Client: The target is an OmpA family protein from Hyphomicrobiales, possibly one domain of it: MRQWLYCLAVLGLFSVPQVGFAQSAKTAGYSRDDVVNFLIEQADLGQSRAVCMGTKSECAAKTKPKGFDMLLTFDLDSARLSEAAQKNLDIISQALIDGRLKAAKFRVEGHTDARGGDKYNMTLSTERADAVVSYLEKKQVPADRLQAIGFGKSVPRTSNPFDPENRRVELKLSTE
The starting binder is a nanobody, numbered sequentially along its chain: EVQLVESGGGLVQAGGSLRLSCVASGIISFTDVLAWYRQPPGNERDWVATIRDDIINYADSVKGRFTVSRDNAKNTLYLQMNSLEPEDTATYYCWDKDRQIWGQGTLVTVSS
Every structure and every binding effect discussed here is a computed prediction; none has been measured. Round one is K97Y, in CDR3. The binder's K97 forms a salt bridge with target E109, packs against target F151 and V155, and has the like charge of target K172 nearby. What does tyrosine do?

Consultant: It is predicted to leave binding about where it was, so the starting design stays the incumbent. Y97 swaps the salt bridge for a hydrogen bond to target E109 and packs against target H111, F151 and V155. Elsewhere, the binder's N57 and D98 lose their polar contacts with target K153 and K172. Losing an ionic pair while also shedding a charge clash may roughly balance out.

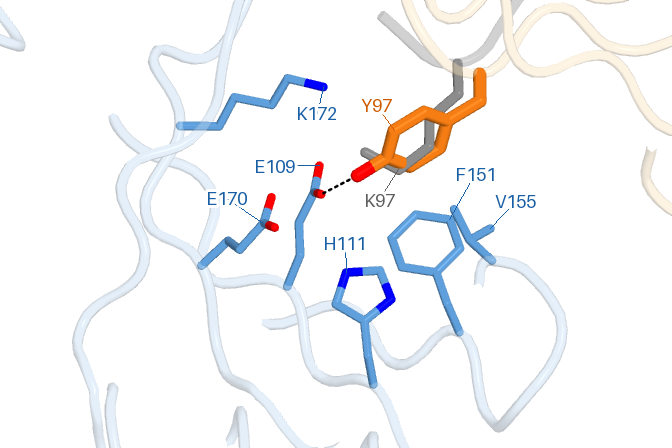
Close-up of K97Y, with the old side chain in gray, the new one in orange and target residues E109, H111, F151, V155, E170 and K172 in blue. Each close-up shows one of several predicted models, with close polar atoms joined by dashes; the text goes by what most predictions agree on, which may be fewer bonds.

Client: Next is N57D in CDR2. In the incumbent, the N57 side chain hydrogen-bonds to the backbone of target K153. How does aspartate fare there?

Consultant: The predicted effect is strongly negative, and the mutation is dropped. The model finds no placement of D57 it can trust, so there are no new contacts to read. The cause stays open: a negative charge near a lysine would not obviously be a problem.

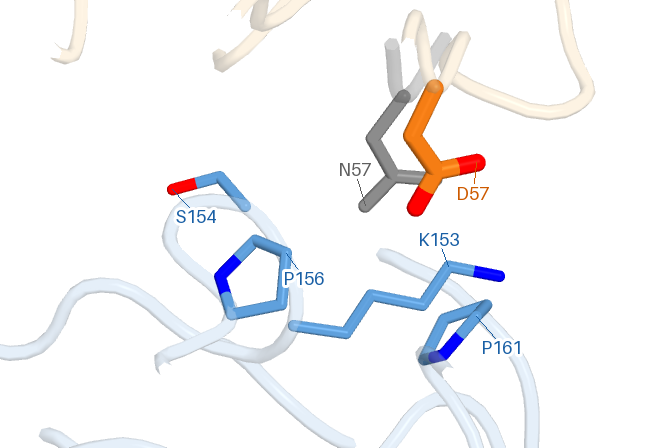
Close-up of N57D, with target residues K153, S154, P156 and P161.

Client: Then a pair in CDR2, R52V/A59N. The R52 side chain hydrogen-bonds to the backbone of target P156 and R157, while A59 only grazes target D118.

Consultant: This pair ranks far lower, and the incumbent is unchanged. Neither new residue gets a reliable position. Valine's side chain cannot hydrogen-bond, so losing R52's polar contacts is a plausible cause, but A59N came along and the two effects can't be separated.

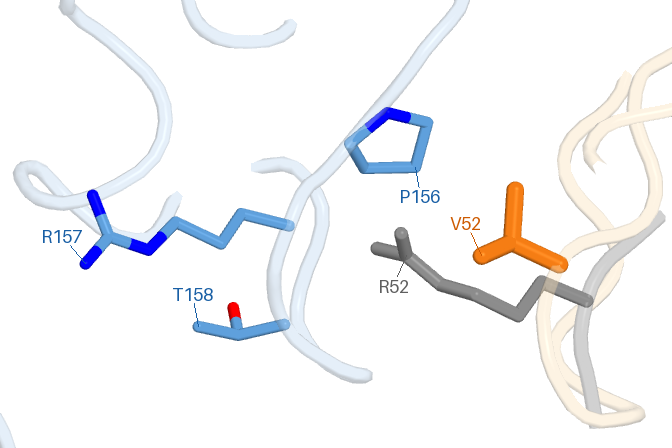
Close-up of R52V, with target residues P156, R157 and T158.

Client: Back to CDR3 with K97R/D98P. K97 has the contacts already described. Its neighbor D98 forms a salt bridge with target K172 and packs against target K64 and P65.

Consultant: The pair is computed to be very unfavorable, so neither mutation is kept. Again the model offers no dependable pose. Arginine keeps the positive charge at 97, whereas proline removes the negative one at 98. That lost charge may matter, though the round doesn't isolate it.

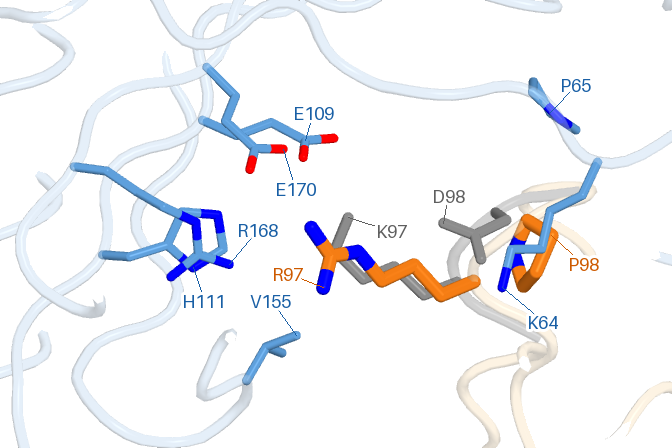
Close-up of K97R/D98P laid onto the earlier design's pose, with target residues K64, P65, E109, H111, V155, R168 and E170.

Client: What about D98 alone, as D98L? It trades the residue that pairs with target K172 for a greasy one.

Consultant: It is predicted to weaken binding, and D98 stays. L98 still packs against target P65, and its backbone hydrogen-bonds to target T175, but the whole pose shifts. The binder's T31 loses its backbone hydrogen bond to target K64, and R52 ends up near the like charge of target R168. The likely reason is that leucine cannot pair with a lysine's charge.

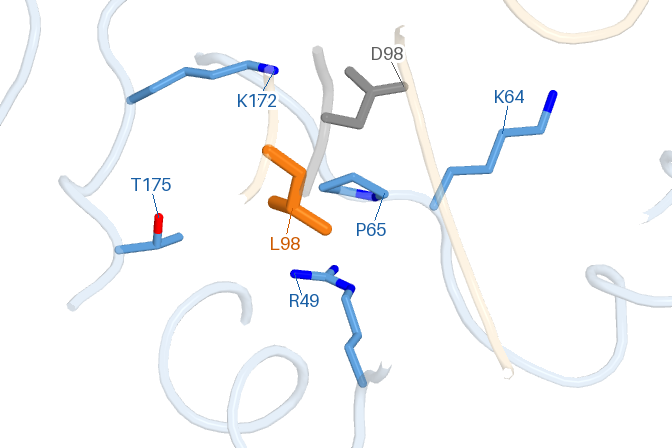
Close-up of D98L, with target residues R49, K64, P65, K172 and T175.

Client: Y58W is next, at a CDR2 position where the tyrosine has no lasting contact with the target.

Consultant: It ranks level with the incumbent, which is retained. W58 makes no lasting contact either. Two framework residues of the binder do gain some: D46 forms a salt bridge with target K119, and W47 packs against target K153. Those additions bring no predicted benefit, and the contacts don't say why.

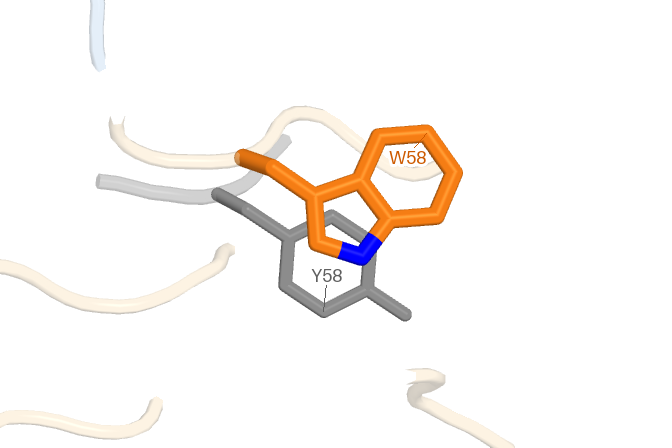
Close-up of Y58W, where no target residue is close enough to be drawn.

Client: Now F30L/D98R. F30, in CDR1, has no steady target contact; D98 is the acid beside target K64 and K172.

Consultant: The predicted effect is negative, and both mutations are dropped. No trustworthy pose comes out for either residue. Arginine reverses the charge at 98 in a lysine-rich spot, so repulsion is a reasonable suspect, with F30L's share unknown.

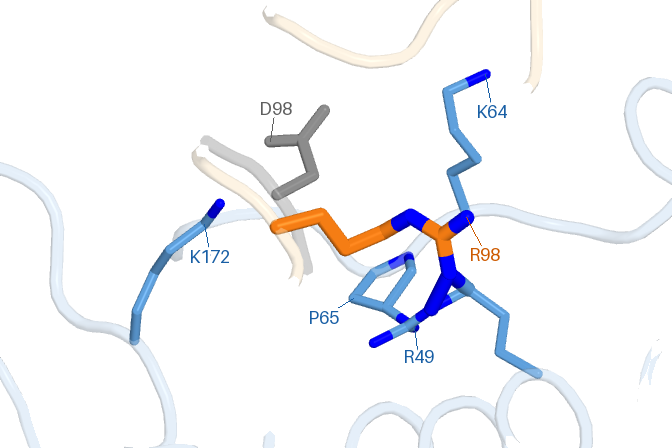
Close-up of D98R, with target residues R49, K64, P65 and K172.

Client: And V33L/R52D? V33, in CDR1, sits at the edge of contact with target V155. R52 is the residue that hydrogen-bonds to the backbone of target P156 and R157.

Consultant: That combination ranks lower, so the incumbent stands. It does gain contacts: L33 packs against target V155, and the binder's D52 and D53 both form salt bridges with target K64. But the hydrogen bonds to the 156–157 backbone are gone. The new ionic pairs apparently don't make up for them, though the two mutations were only tested together.

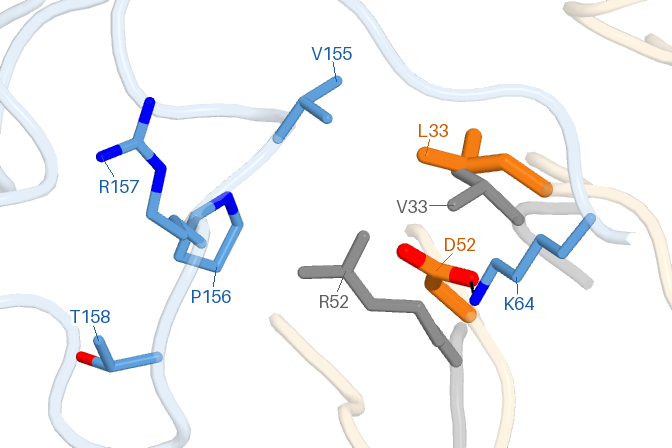
Close-up of V33L/R52D, with target residues K64, V155, P156, R157 and T158.

Client: K97Y returns, this time as D53G/K97Y. In the incumbent, D53 in CDR2 has no steady target contact, and K97 still pairs with target E109.

Consultant: This one is predicted to strengthen binding, and both mutations are carried forward in a new incumbent. Y97 hydrogen-bonds to target E109 and packs against it along with target H111, F151 and V155. G53 touches nothing steadily. K97Y alone made no real difference, which hints that D53G contributes, but the contacts don't show how, and D53G was never tried by itself.

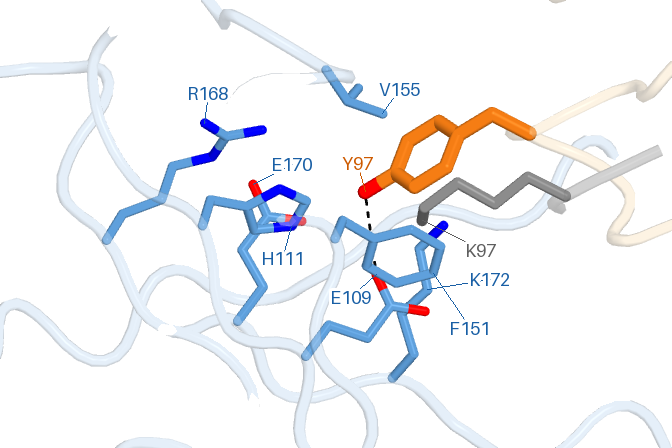
Close-up of K97Y from the D53G/K97Y pair, with target residues E109, H111, F151, V155, R168, E170 and K172.

Client: From there, D32E/D98F. In the new incumbent, CDR1's D32 and CDR3's D98 both form salt bridges with target K64, and D98 packs against it too.

Consultant: The pair is computed to be very unfavorable, and the incumbent keeps both aspartates. There is no reliable pose to inspect. Glutamate preserves the charge at 32, while phenylalanine removes it at 98, so the lost charge at 98 is the likelier problem, though not a proven one.

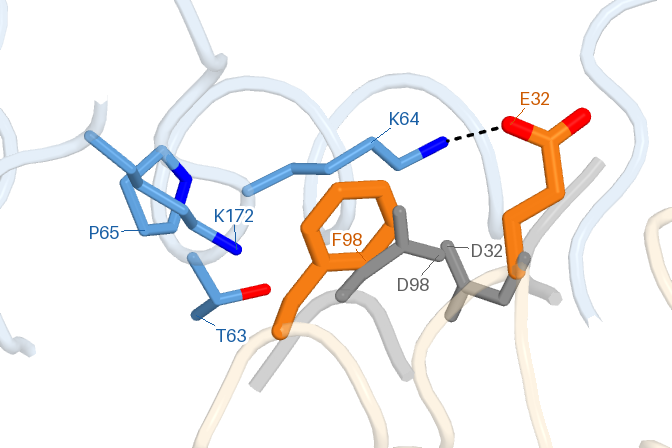
Close-up of D32E/D98F, with target residues T63, K64, P65 and K172.

Client: R99E flips a charge in CDR3, at an arginine with no lasting target contact.

Consultant: Predicted binding hardly moves, and R99 remains. E99 forms a salt bridge with target R49. Meanwhile the binder's R52 loses its hydrogen bond to the backbone of target R157, and Y97 no longer packs against target H111. The gain and the losses may simply cancel.

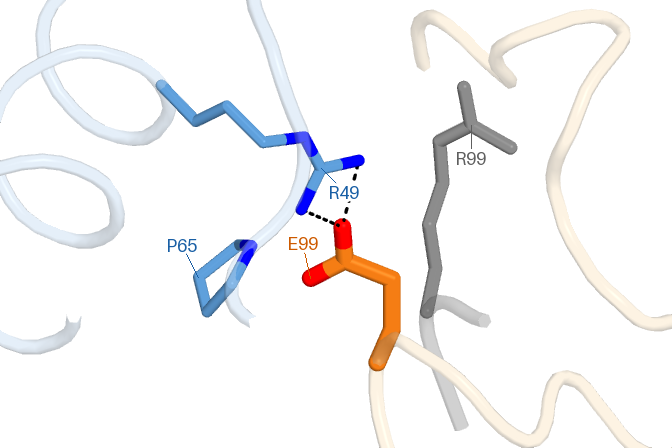
Close-up of R99E, with target residues R49 and P65.

Client: Next, N57S/Y97R. The incumbent's N57 now packs against target P156, and Y97 has the contacts it gained with the D53G/K97Y pair.

Consultant: It ranks lower, so neither mutation is adopted. S57 still packs against target P156. R97 forms a salt bridge with target E109 but drops its packing on target F151, and it sits near the like charges of target R168 and K172. That repulsion may outweigh the salt bridge, although N57S can't be excluded as a factor.

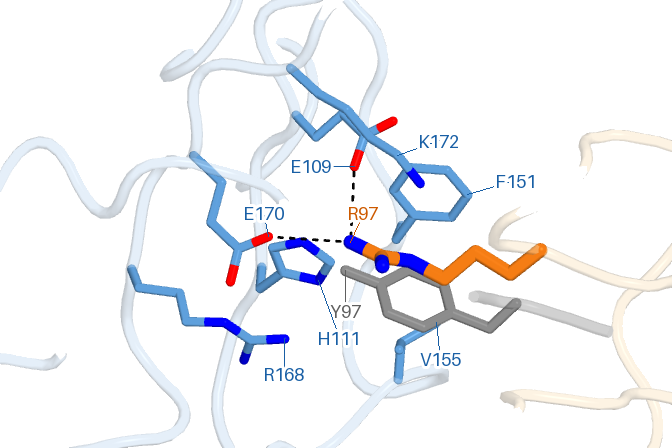
Close-up of Y97R, with target residues E109, H111, F151, V155, R168, E170 and K172.

Client: R52K/N57F, then. R52 holds the backbone of target P156 and R157, and N57 packs against target P156.

Consultant: The predicted effect is positive, and the pair joins the incumbent. K52 keeps both backbone hydrogen bonds. F57 packs against target P156 and also P161. A larger, nonpolar side chain suits two prolines, which may explain the gain, though the pair doesn't assign credit.

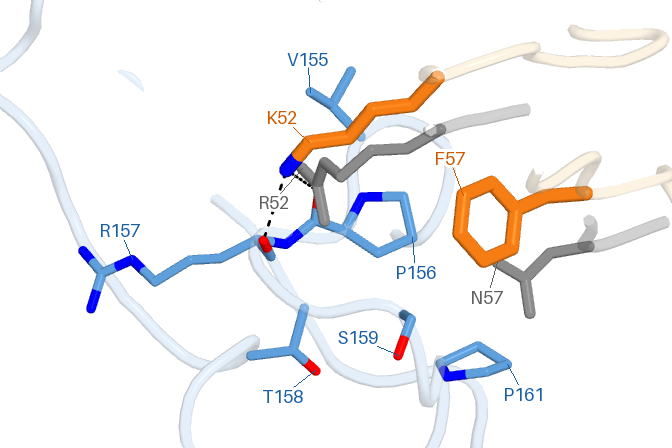
Close-up of R52K/N57F, with target residues V155, P156, R157, T158, S159 and P161.

Client: That invites a single change at the same spot: F57L, replacing the ring that packs against target P156 and P161.

Consultant: Leucine ranks far higher, and it becomes part of the incumbent. L57 packs against the same two prolines. Around it, the binder's V33, T50 and I55 gain packing on target V155, S154 and P156. Two polar contacts disappear, from Y37 to target S154 and from D60 to target K153. Perhaps the smaller side chain lets its neighbors settle closer.

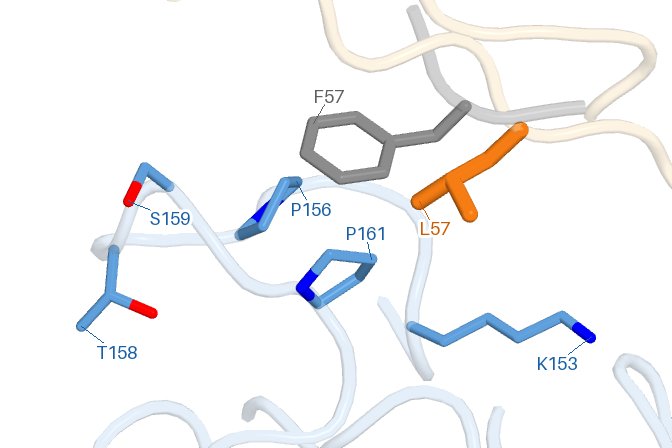
Close-up of F57L, with target residues K153, P156, T158, S159 and P161.

Client: Two aromatic swaps in CDR3 follow, W95Y/Y97F. W95 packs against target F151. Y97 hydrogen-bonds to target E109 and K172 and packs against target E109, F151 and V155.

Consultant: Together they are predicted to weaken binding severely, and both originals stay. Y95 leaves target F151 and only grazes target R107. F97 still packs against target F151 and V155 but, without a hydroxyl, loses both hydrogen bonds. Either loss could be responsible.

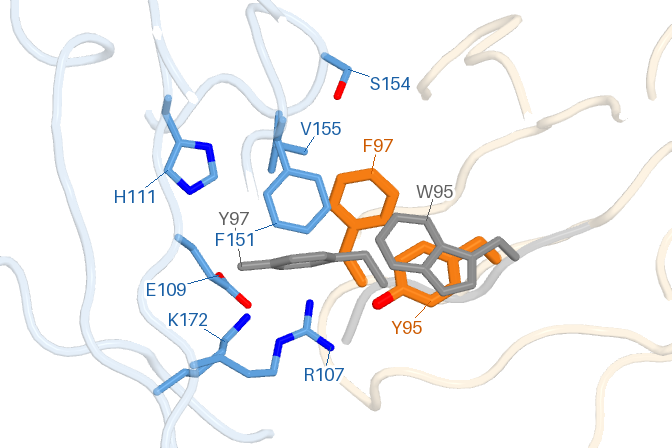
Close-up of W95Y/Y97F, with target residues R107, E109, H111, F151, S154, V155 and K172.

Client: Q100N shortens a CDR3 side chain that packs against target R107 and T175.

Consultant: It makes no appreciable difference in the predictions, so Q100 is kept. N100 reaches those two residues only marginally, as its shorter side chain would suggest. Y97 picks up packing on target H111 and gives up its hydrogen bond to target K172.

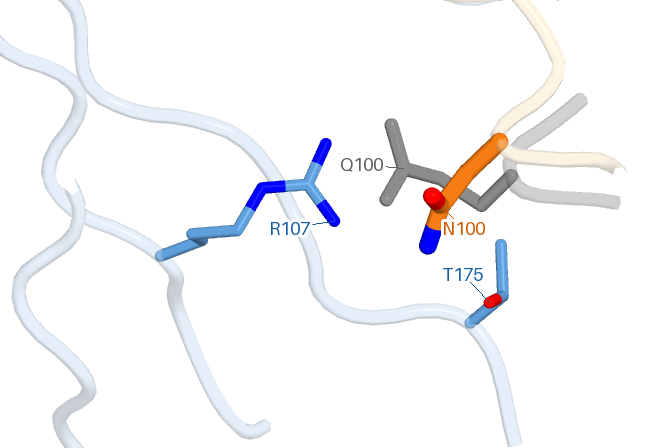
Close-up of Q100N, with target residues R107 and T175.

Client: And T31S/L57A? T31, in CDR1, hydrogen-bonds to target K64 through both backbone and side chain; L57 covers target P156 and P161.

Consultant: The pair is computed to be unfavorable, and the incumbent holds. S31 keeps both hydrogen bonds. A57 touches only target P156, and the binder's V33 and T50 lose their packing on target V155 and S154. Alanine is probably too small to cover both prolines, although T31S was changed alongside it.

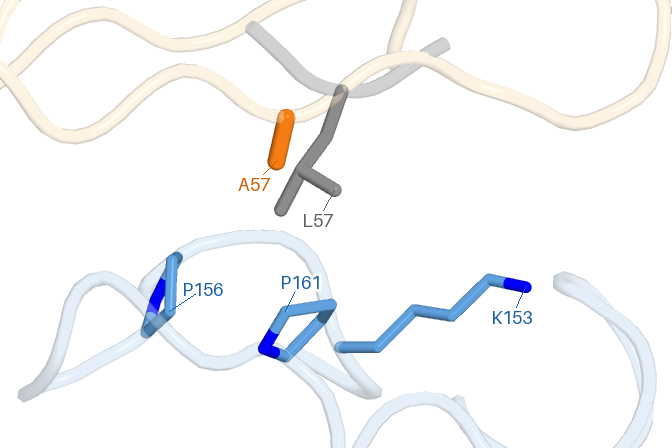
Close-up of L57A, with target residues K153, P156 and P161.

Client: Which design is best overall, then?

Consultant: The incumbent carrying R52K/D53G/N57L/K97Y, which ranks far higher than the start: EVQLVESGGGLVQAGGSLRLSCVASGIISFTDVLAWYRQPPGNERDWVATIKGDIILYADSVKGRFTVSRDNAKNTLYLQMNSLEPEDTATYYCWDYDRQIWGQGTLVTVSS

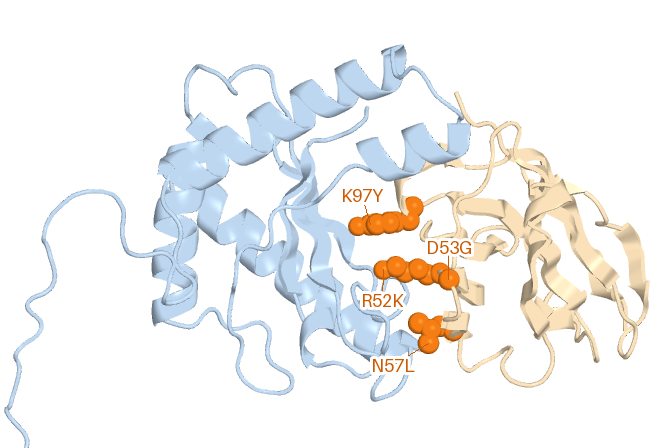
The whole final complex, with the target in pale blue, the binder in pale orange and the side chains that differ from the start as orange spheres.

Client: What does this target want from a binder?

Consultant: The predictions favor a mid-sized nonpolar side chain at 57, over target P156 and P161: leucine beats phenylalanine directly, aspartate fares very badly, and alanine looks too small, though it was tested only in a pair. At 52 they favor a long, basic side chain that reaches the backbone of target P156 and R157; lysine serves, while valine and aspartate sit in losing pairs.

At 98, keep the aspartate facing target K64 and K172. Leucine alone does worse, and proline, arginine and phenylalanine all appear in losing pairs. At 97, tyrosine suits the mix of target E109, F151 and V155. Lysine alone is about as good, while arginine and phenylalanine come out badly in company. W95, against target F151, also looks worth keeping, with the same doubt.

Glycine at 53 may help, for reasons the contacts don't reveal. Positions 58, 99 and 100 tolerate the single changes tried, so they offer little leverage. Above all, avoid giving up the acid near the target's lysines or adding positive charge close to target R168 and K172.